Reading a binder interface one replacement at a time

The target is the treble clef zinc finger domain-containing protein from Coprococcus, or possibly one domain of it.

Target sequence: MLAGYNDLATTDKNLLSDWDYEQNRIQPTEVSRTSAKRAWWKCRHGHSWSMKINERTILGKGCRICEQEYLSVFPAFALSYYSHIKGLKIELGSDRVLGIPLDTYIPSEQVAIEVNSGSEDMEILKEHLCQQRGIKRIKLPMKTNETEIAYAQRIKAAFQSVHIFITSDTEEDVGTIRNVFENWRNSQ

Starting binder, a minibinder of 67 residues: SKKEEGERFLKRVEEKAAKIDDEKEIIKFLGSALKYAFKNFPDDLRFIQRVAGTRMLLYFEFKDRQQ

Co-folded model of the target and the binder:
């Protein structure tokens, strides 16, 4: 391997800003992009993590902590996005209707979409209060290891169950949502 | 209370976002709002999600008023 020719610092210059020069003994000029060696990375938001070089270059993986943060808010992002493209007003985290918070409430449809679960007693209480008020309560937590595309398809099915049809391409939708999130994160 | 602090924060975000006319400015502002929520309300996933969803709505309201 020739430094300045086929090394990581030459072939993947965009990754050098994430290289943790303080923790790594090896330099990006000393390894190829296909290396299975682990390196220390530090993202622009101050997160530190260990990851194989080829996971960054070949698999395109990034900061695991940033990804976890994104996935933690993806349900709320996606529901707000889809409500907007259907022209639906929504209330987020509002206690207006039940006296206790609903994650996403769509007043025009009398539908609540809940992406979190509370205690067993709270779930029973919410279900009773919704039934008393004629509110359809849809539980839609994102599953462990579920992809954004799979979850977004479940969102579309939930809207379809109340006769709201979302005909956009789901892969394109997810790309749009992620681009909006990443543009905002990276503008810092 | 912490709940009241969160409500005041979100109200200020909504009020300021409504006055922003520049796309780079609103993107930067809404990004900072979610970052603030993660930092200052780390144990309140529901509030963080509420901020994230509100951020998306405010961005689309900005796009709508640019038409």

Every structure and every outcome described here comes from computation, not from a measurement.

Does alanine in place of Ser32, together with glutamine in place of Leu57, compromise recognition of the target? No, recognition is predicted to be about the same, and the parent sequence stays as it is. Ser32, in the binder's second helix, merely sits near the target's Gln188; alanine there makes a hydrogen bond to Gln188 through its backbone. Leu57, in the third helix, packs against the target's Ser80, Ile90 and Leu92. Glutamine gives up Ser80 but keeps the other two, and its side chain hydrogen-bonds to the backbone of Ile90. That new polar contact may offset the lost packing.

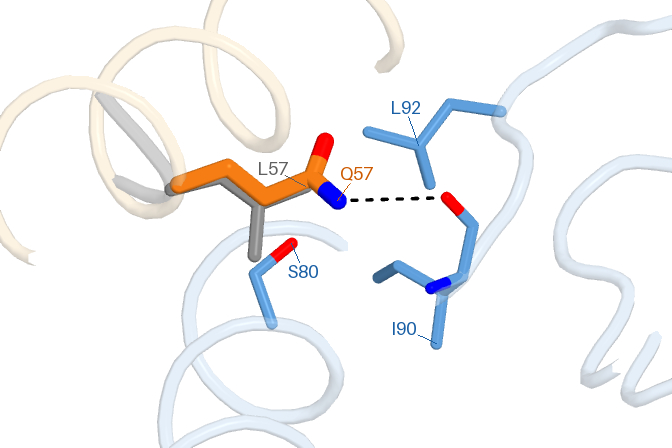
Glutamine in place of the binder's Leu57, near the target's Ser80, Ile90 and Leu92; the old side chain is gray, the new one orange and the target's residues blue. In every panel, a dashed line is a polar contact in that particular model; the text goes by what most predictions agree on, which may be fewer bonds.

Does the binder bind the target better with tryptophan in place of Phe60 and arginine in place of Asp64? No, the prediction is about the same, and the parent sequence is unchanged. Both positions lie in the third helix. Phe60 packs on the target's Tyr81 and His84, and so does tryptophan, probably because one large aromatic ring can stand in for another. Asp64 lies close to His84 without a firm contact, and arginine makes none either.

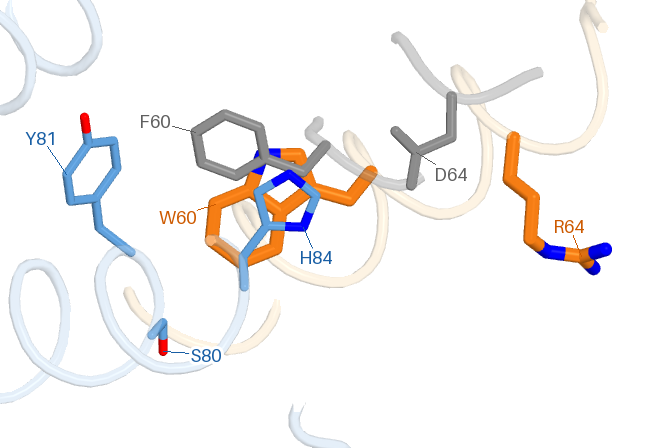
Tryptophan in place of Phe60 and arginine in place of Asp64 on the binder, with the target's Ser80, Tyr81 and His84.

May I ask you to tell me whether the variant with threonine in place of Ile27, histidine in place of Leu57 and proline in place of Tyr59 binds the target less or more avidly than the parent sequence? Far less avidly, according to the prediction, so the parent sequence stands. Ile27, in the second helix, and Tyr59, in the third, both pack on the target's Trp184, while Leu57 covers Ser80, Ile90 and Leu92. With all three replaced, the model no longer places the binder reliably, so no new contacts can be read. Proline tends to break helices, which may be part of the trouble, but the three replacements are not tested apart.

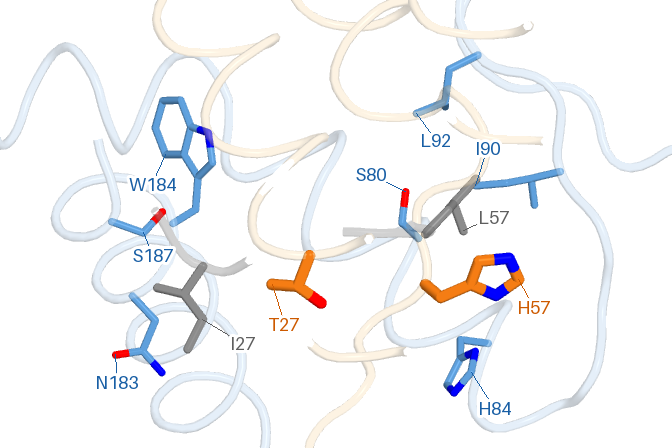
Histidine in place of Leu57 and threonine in place of Ile27 on the binder, with the target's Ser80, His84, Ile90, Leu92, Asn183, Trp184 and Ser187.

Tell me if lysine in place of Met56 compromises binding. Yes, binding is predicted to be badly compromised, and the replacement is dropped. Met56, in the third helix, packs on the target's Phe77, Ser80 and Tyr81. With lysine the model finds no dependable placement for the binder. The likely reason is that a charged side chain is poorly suited to a spot lined largely by aromatic residues.

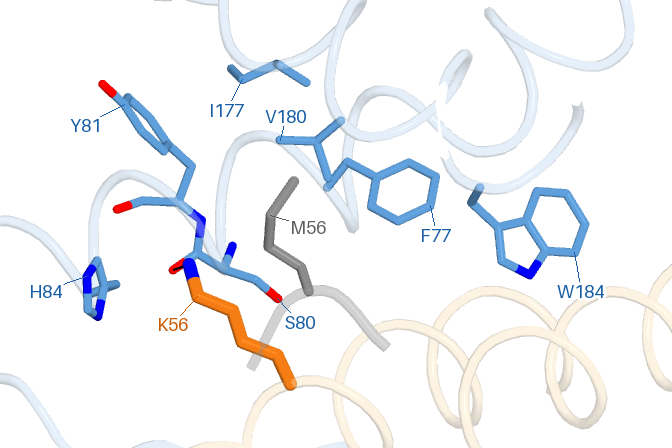
Lysine in place of the binder's Met56, with the target's Phe77, Ser80, Tyr81, His84, Ile177, Val180 and Trp184.

Should I expect serine in place of Gly53, tyrosine in place of Met56 and valine in place of Tyr59 to boost binding? No, expect a steep decline; the parent sequence is kept. All three sit in the third helix. Gly53 hydrogen-bonds to the target's Ser80 through its backbone, Met56 packs on Phe77, Ser80 and Tyr81, and Tyr59 packs on Trp184. The variant has no trustworthy pose, so its contacts cannot explain the loss, and nothing here shows which replacement is to blame.

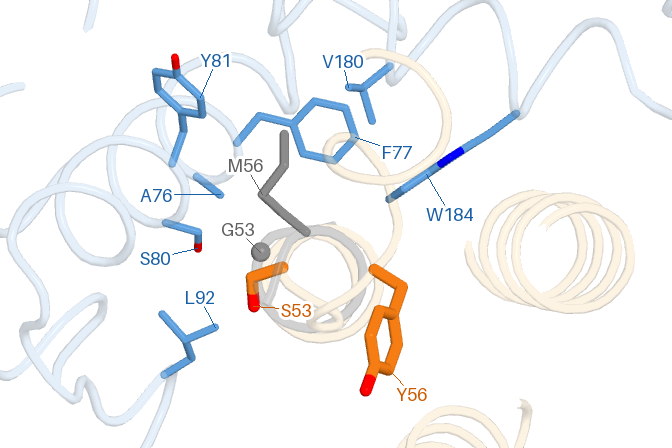
Tyrosine in place of Met56 and serine in place of Gly53, laid onto the earlier design's pose, with the target's Ala76, Phe77, Ser80, Tyr81, Leu92, Val180 and Trp184.

Does tryptophan in place of Ala52 compromise recognition of the target? Yes, recognition is predicted to be severely compromised, and the parent sequence remains. Ala52, in the third helix, packs on the target's Val73. Tryptophan reaches more of the target: Val73, Phe77, Phe181 and Trp184. Yet the second helix loses the packing of Ile27 and Leu30 on Trp184, and the backbone hydrogen bond from Lys28 to Gln188. The bulky ring probably takes up room that the second helix needs.

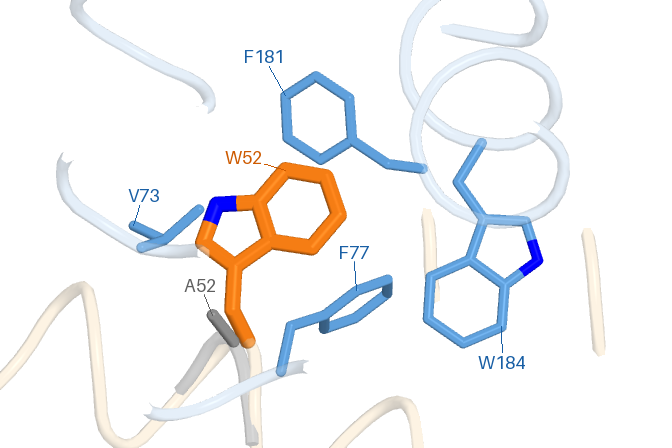
Tryptophan in place of the binder's Ala52, with the target's Val73, Phe77, Phe181 and Trp184.

Does the binder bind the target better with isoleucine in place of Lys16? Yes, better, by prediction, and isoleucine joins the parent sequence. Position 16 is in the first helix, and neither lysine nor isoleucine holds a steady contact with the target. The contacts therefore do not explain the gain.

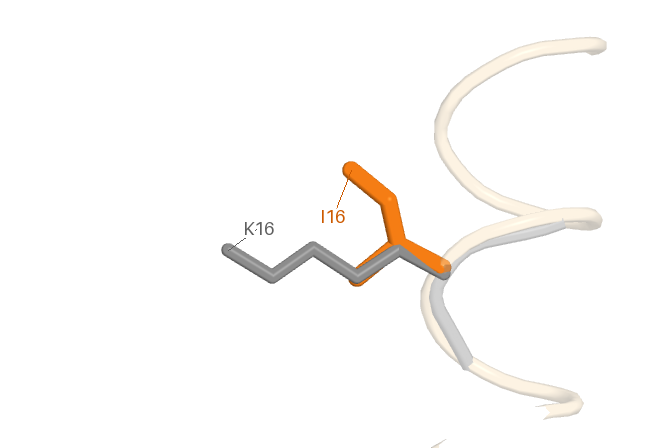
Isoleucine in place of the binder's Lys16, with no target residue close enough to be drawn.

May I ask you to tell me whether the variant with glycine in place of Lys28 and tyrosine in place of Phe38 binds the target less or more avidly than the parent sequence? Far less avidly, the model predicts, so neither replacement is carried forward. Both are in the second helix. Lys28 lies near the target's Ser187 and Gln188; glycine makes a backbone hydrogen bond to Gln188, and Ser32 gains a hydrogen bond to the same residue. Phe38 packs on Glu69 and Val73. Tyrosine keeps Glu69, adding a side-chain hydrogen bond to its backbone, but loses Val73. These modest exchanges do not account for so large a drop, and the two replacements are not separated.

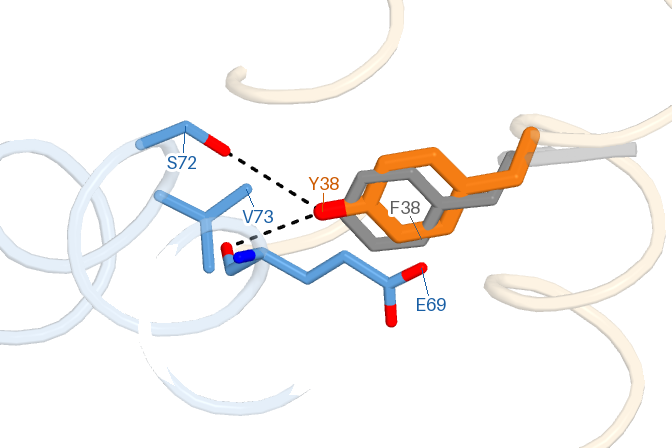
Tyrosine in place of the binder's Phe38, with the target's Glu69, Ser72 and Val73.

Tell me if alanine in place of Leu34 and lysine in place of Arg50 compromise binding. Yes, binding is predicted to be compromised, and the parent sequence is retained. Leu34, in the second helix, packs on the target's Phe181; alanine makes no steady contact, presumably because it is too short. Arg50, in the third helix, packs on Leu92 and Gly93 and hydrogen-bonds to the backbone of Leu92; lysine keeps all but Gly93. Elsewhere, Phe38 loses Glu69 and Val73, and Leu45 loses Ser72, while Ala52 gains Phe77 and Tyr59 gains Val180. How much each replacement contributes is unresolved.

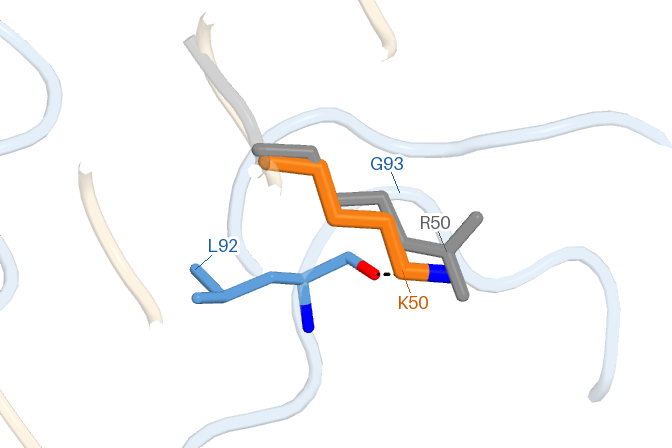
Lysine in place of the binder's Arg50, with the target's Leu92 and Gly93.

Should I expect serine in place of Lys35 and leucine in place of Phe60 to boost binding? Yes, a boost is predicted, and both enter the parent sequence. Lys35, in the second helix, has no steady contact; serine comes near the target's His45 and Trp184. At position 60, leucine packs on Tyr81 and His84 just as phenylalanine does, so a greasy side chain seems to be enough there. Arg55, in the third helix, now packs on Phe77 and Phe181 and hydrogen-bonds to the backbone of Phe181. The gain belongs to the pair, not to either one.

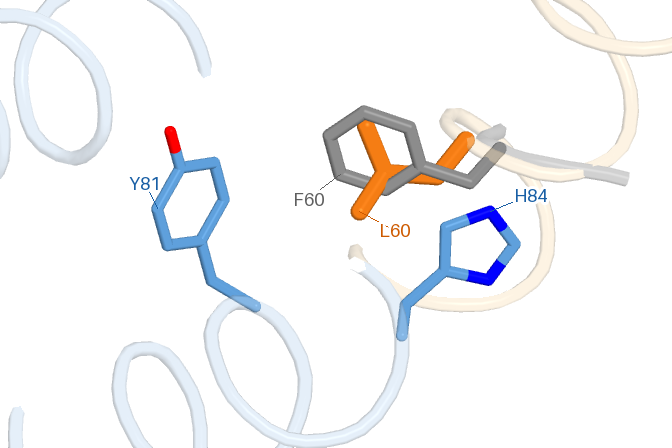
Leucine in place of the binder's Phe60, with the target's Tyr81 and His84.

Does arginine in place of Leu45 compromise recognition of the target? No, recognition is predicted to be about the same, and leucine stays in the parent sequence. Leu45, in the third helix, lies near the target's Ser72 and Asn116 without gripping either. Arginine hydrogen-bonds to Asn116, as suits a polar partner, but this brings no predicted advantage.

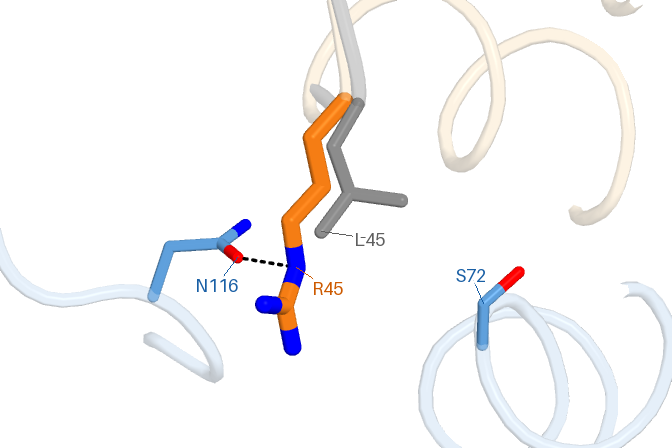
Arginine in place of the binder's Leu45, with the target's Ser72 and Asn116.

Does the binder bind the target better with histidine in place of Leu30, leucine in place of Ile48 and leucine in place of Arg55? Yes, better, by prediction, and all three become part of the parent sequence. In the second helix, Leu30 has no steady contact, while histidine packs on the target's Trp184. In the third, position 48 stays loosely near Val73 either way. Arg55 gives up its packing on Phe77 and Phe181 and its hydrogen bonds around Val180, Phe181 and Asn183; leucine packs on Trp184 instead. Ile27 and Lys28 gain backbone hydrogen bonds to Ser187 and Gln188, and Ser32 gains one to Gln188. Better seating of the second helix may explain the gain, though credit cannot be divided among the three.

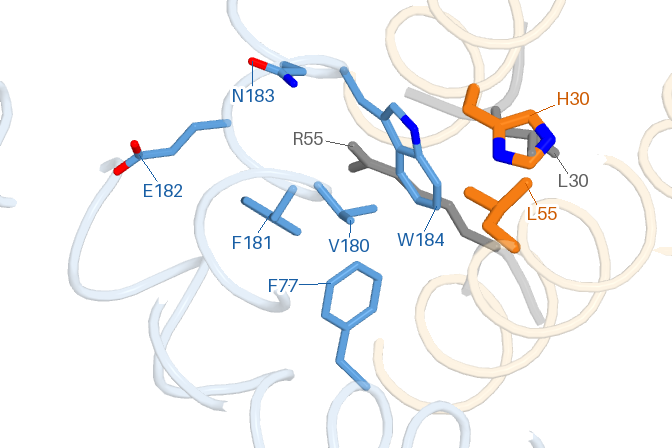
Leucine in place of Arg55 and histidine in place of Leu30 on the binder, with the target's Phe77, Val180, Phe181, Glu182, Asn183 and Trp184.

May I ask you to tell me whether the variant with alanine in place of Gly53, valine in place of Leu57 and alanine in place of Glu61 binds the target less or more avidly than the parent sequence? About equally avidly, by prediction, so the parent sequence does not change. All three are in the third helix. Alanine at 53 trades the backbone hydrogen bond to the target's Ser80 for packing on Ala76 and Leu92. Valine at 57 loses Ser80 but keeps Ile90, and position 61 stays near His84 either way. Small side chains appear tolerable here, at least in this combination.

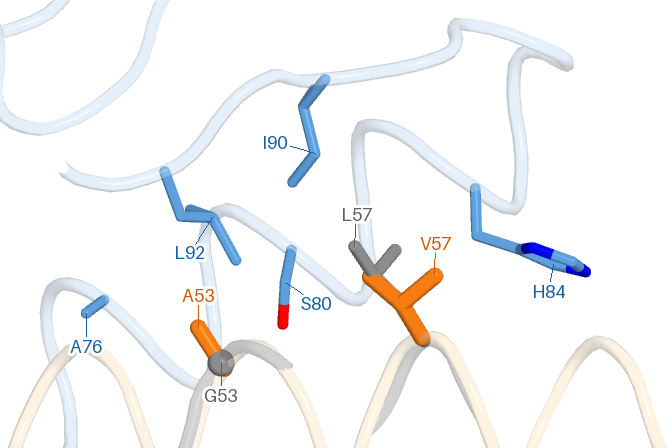
Alanine in place of Gly53 and valine in place of Leu57 on the binder, with the target's Ala76, Ser80, His84, Ile90 and Leu92.

Tell me if leucine in place of His30 and methionine in place of Gln66 compromise binding. They don't; binding is predicted to stay intact, and the parent sequence keeps His30 and Gln66. Leucine packs on the target's Trp184 as histidine does, although Leu34 loses its own contact there. Position 66, in the third helix, has no steady contact with either residue. Packing on Trp184 probably does not depend on histidine's ring.

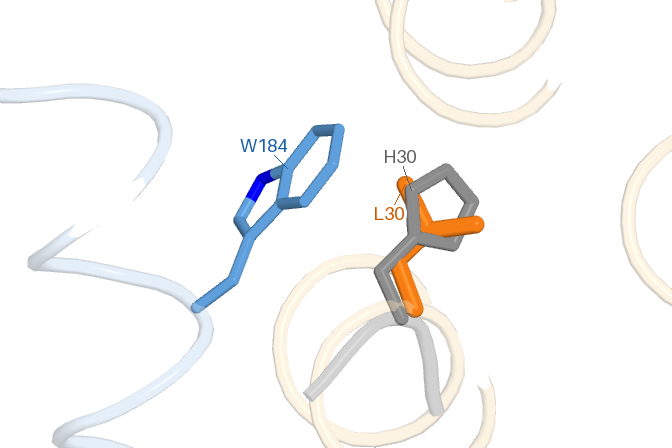
Leucine in place of the binder's His30, with the target's Trp184.

Should I expect tyrosine in place of Leu57 to boost binding? No, expect little change; leucine remains. Leu57 packs on the target's Ser80 and Ile90. Tyrosine packs on His84 and Ile90, and its side chain hydrogen-bonds to the backbone of Leu88. Met56 gains Ile177 and Glu61 gains a backbone hydrogen bond to His84, but Asp64 loses its hydrogen bond to His84. Gains and losses may roughly cancel.

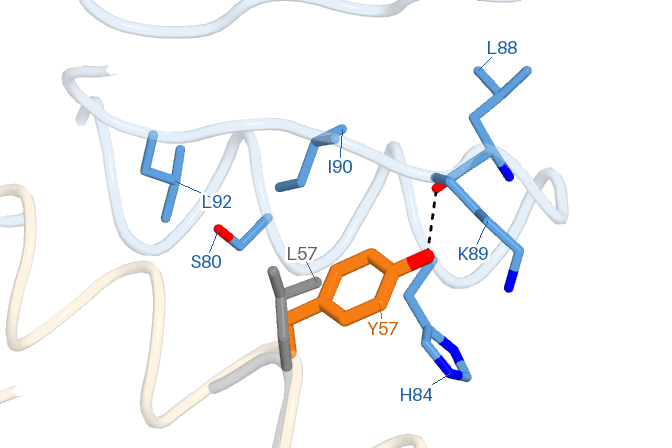
Tyrosine in place of the binder's Leu57, with the target's Ser80, His84, Leu88, Lys89, Ile90 and Leu92.

The overall best is therefore the parent sequence as it now stands, with Ile16, His30, Ser35, Leu48, Leu55 and Leu60. It is predicted to bind far better than the starting binder.

Final binder: SKKEEGERFLKRVEEIAAKIDDEKEIIKFHGSALSYAFKNFPDDLRFLQRVAGTLMLLYLEFKDRQQ

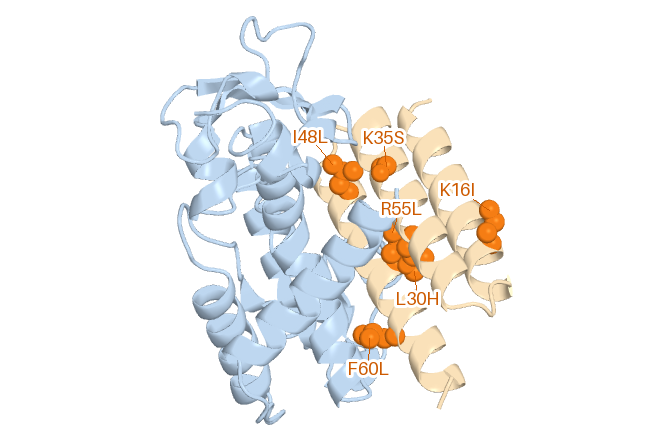
The whole final complex, with the target pale blue, the binder pale orange and the side chains that differ from the start shown as orange spheres.

What does this target want from a binder? The predictions favor two helices that share its aromatic surface. On the third helix, Met56 faces Phe77, Ser80 and Tyr81; keep it uncharged, since lysine alone is predicted to be ruinous, and treat tyrosine with caution, since it fails only in company. Keep position 52 small. Position 60 needs a sizeable hydrophobic side chain, aromatic or not, for Tyr81 and His84. Position 57 is forgiving: glutamine, valine and tyrosine all hold up in variants that keep contact with Ile90.

On the second helix, Ile27, position 30 and Leu34 gather around Trp184 and Phe181, where greasy side chains fit, and histidine also serves at 30. Shortening Leu34 or altering Phe38 is risky, though each was tried only alongside another replacement. Polar contacts matter at the edges: Arg46 pairs with Asp103, Gln49 meets Ser72 and Asn116, and Arg50 holds the backbone of Leu92. Of these, only Arg50 is varied, and never alone. Avoid proline at 59, with the doubt that it too was tested in a group. Finally, a position away from the target, such as 16, can still shift the prediction.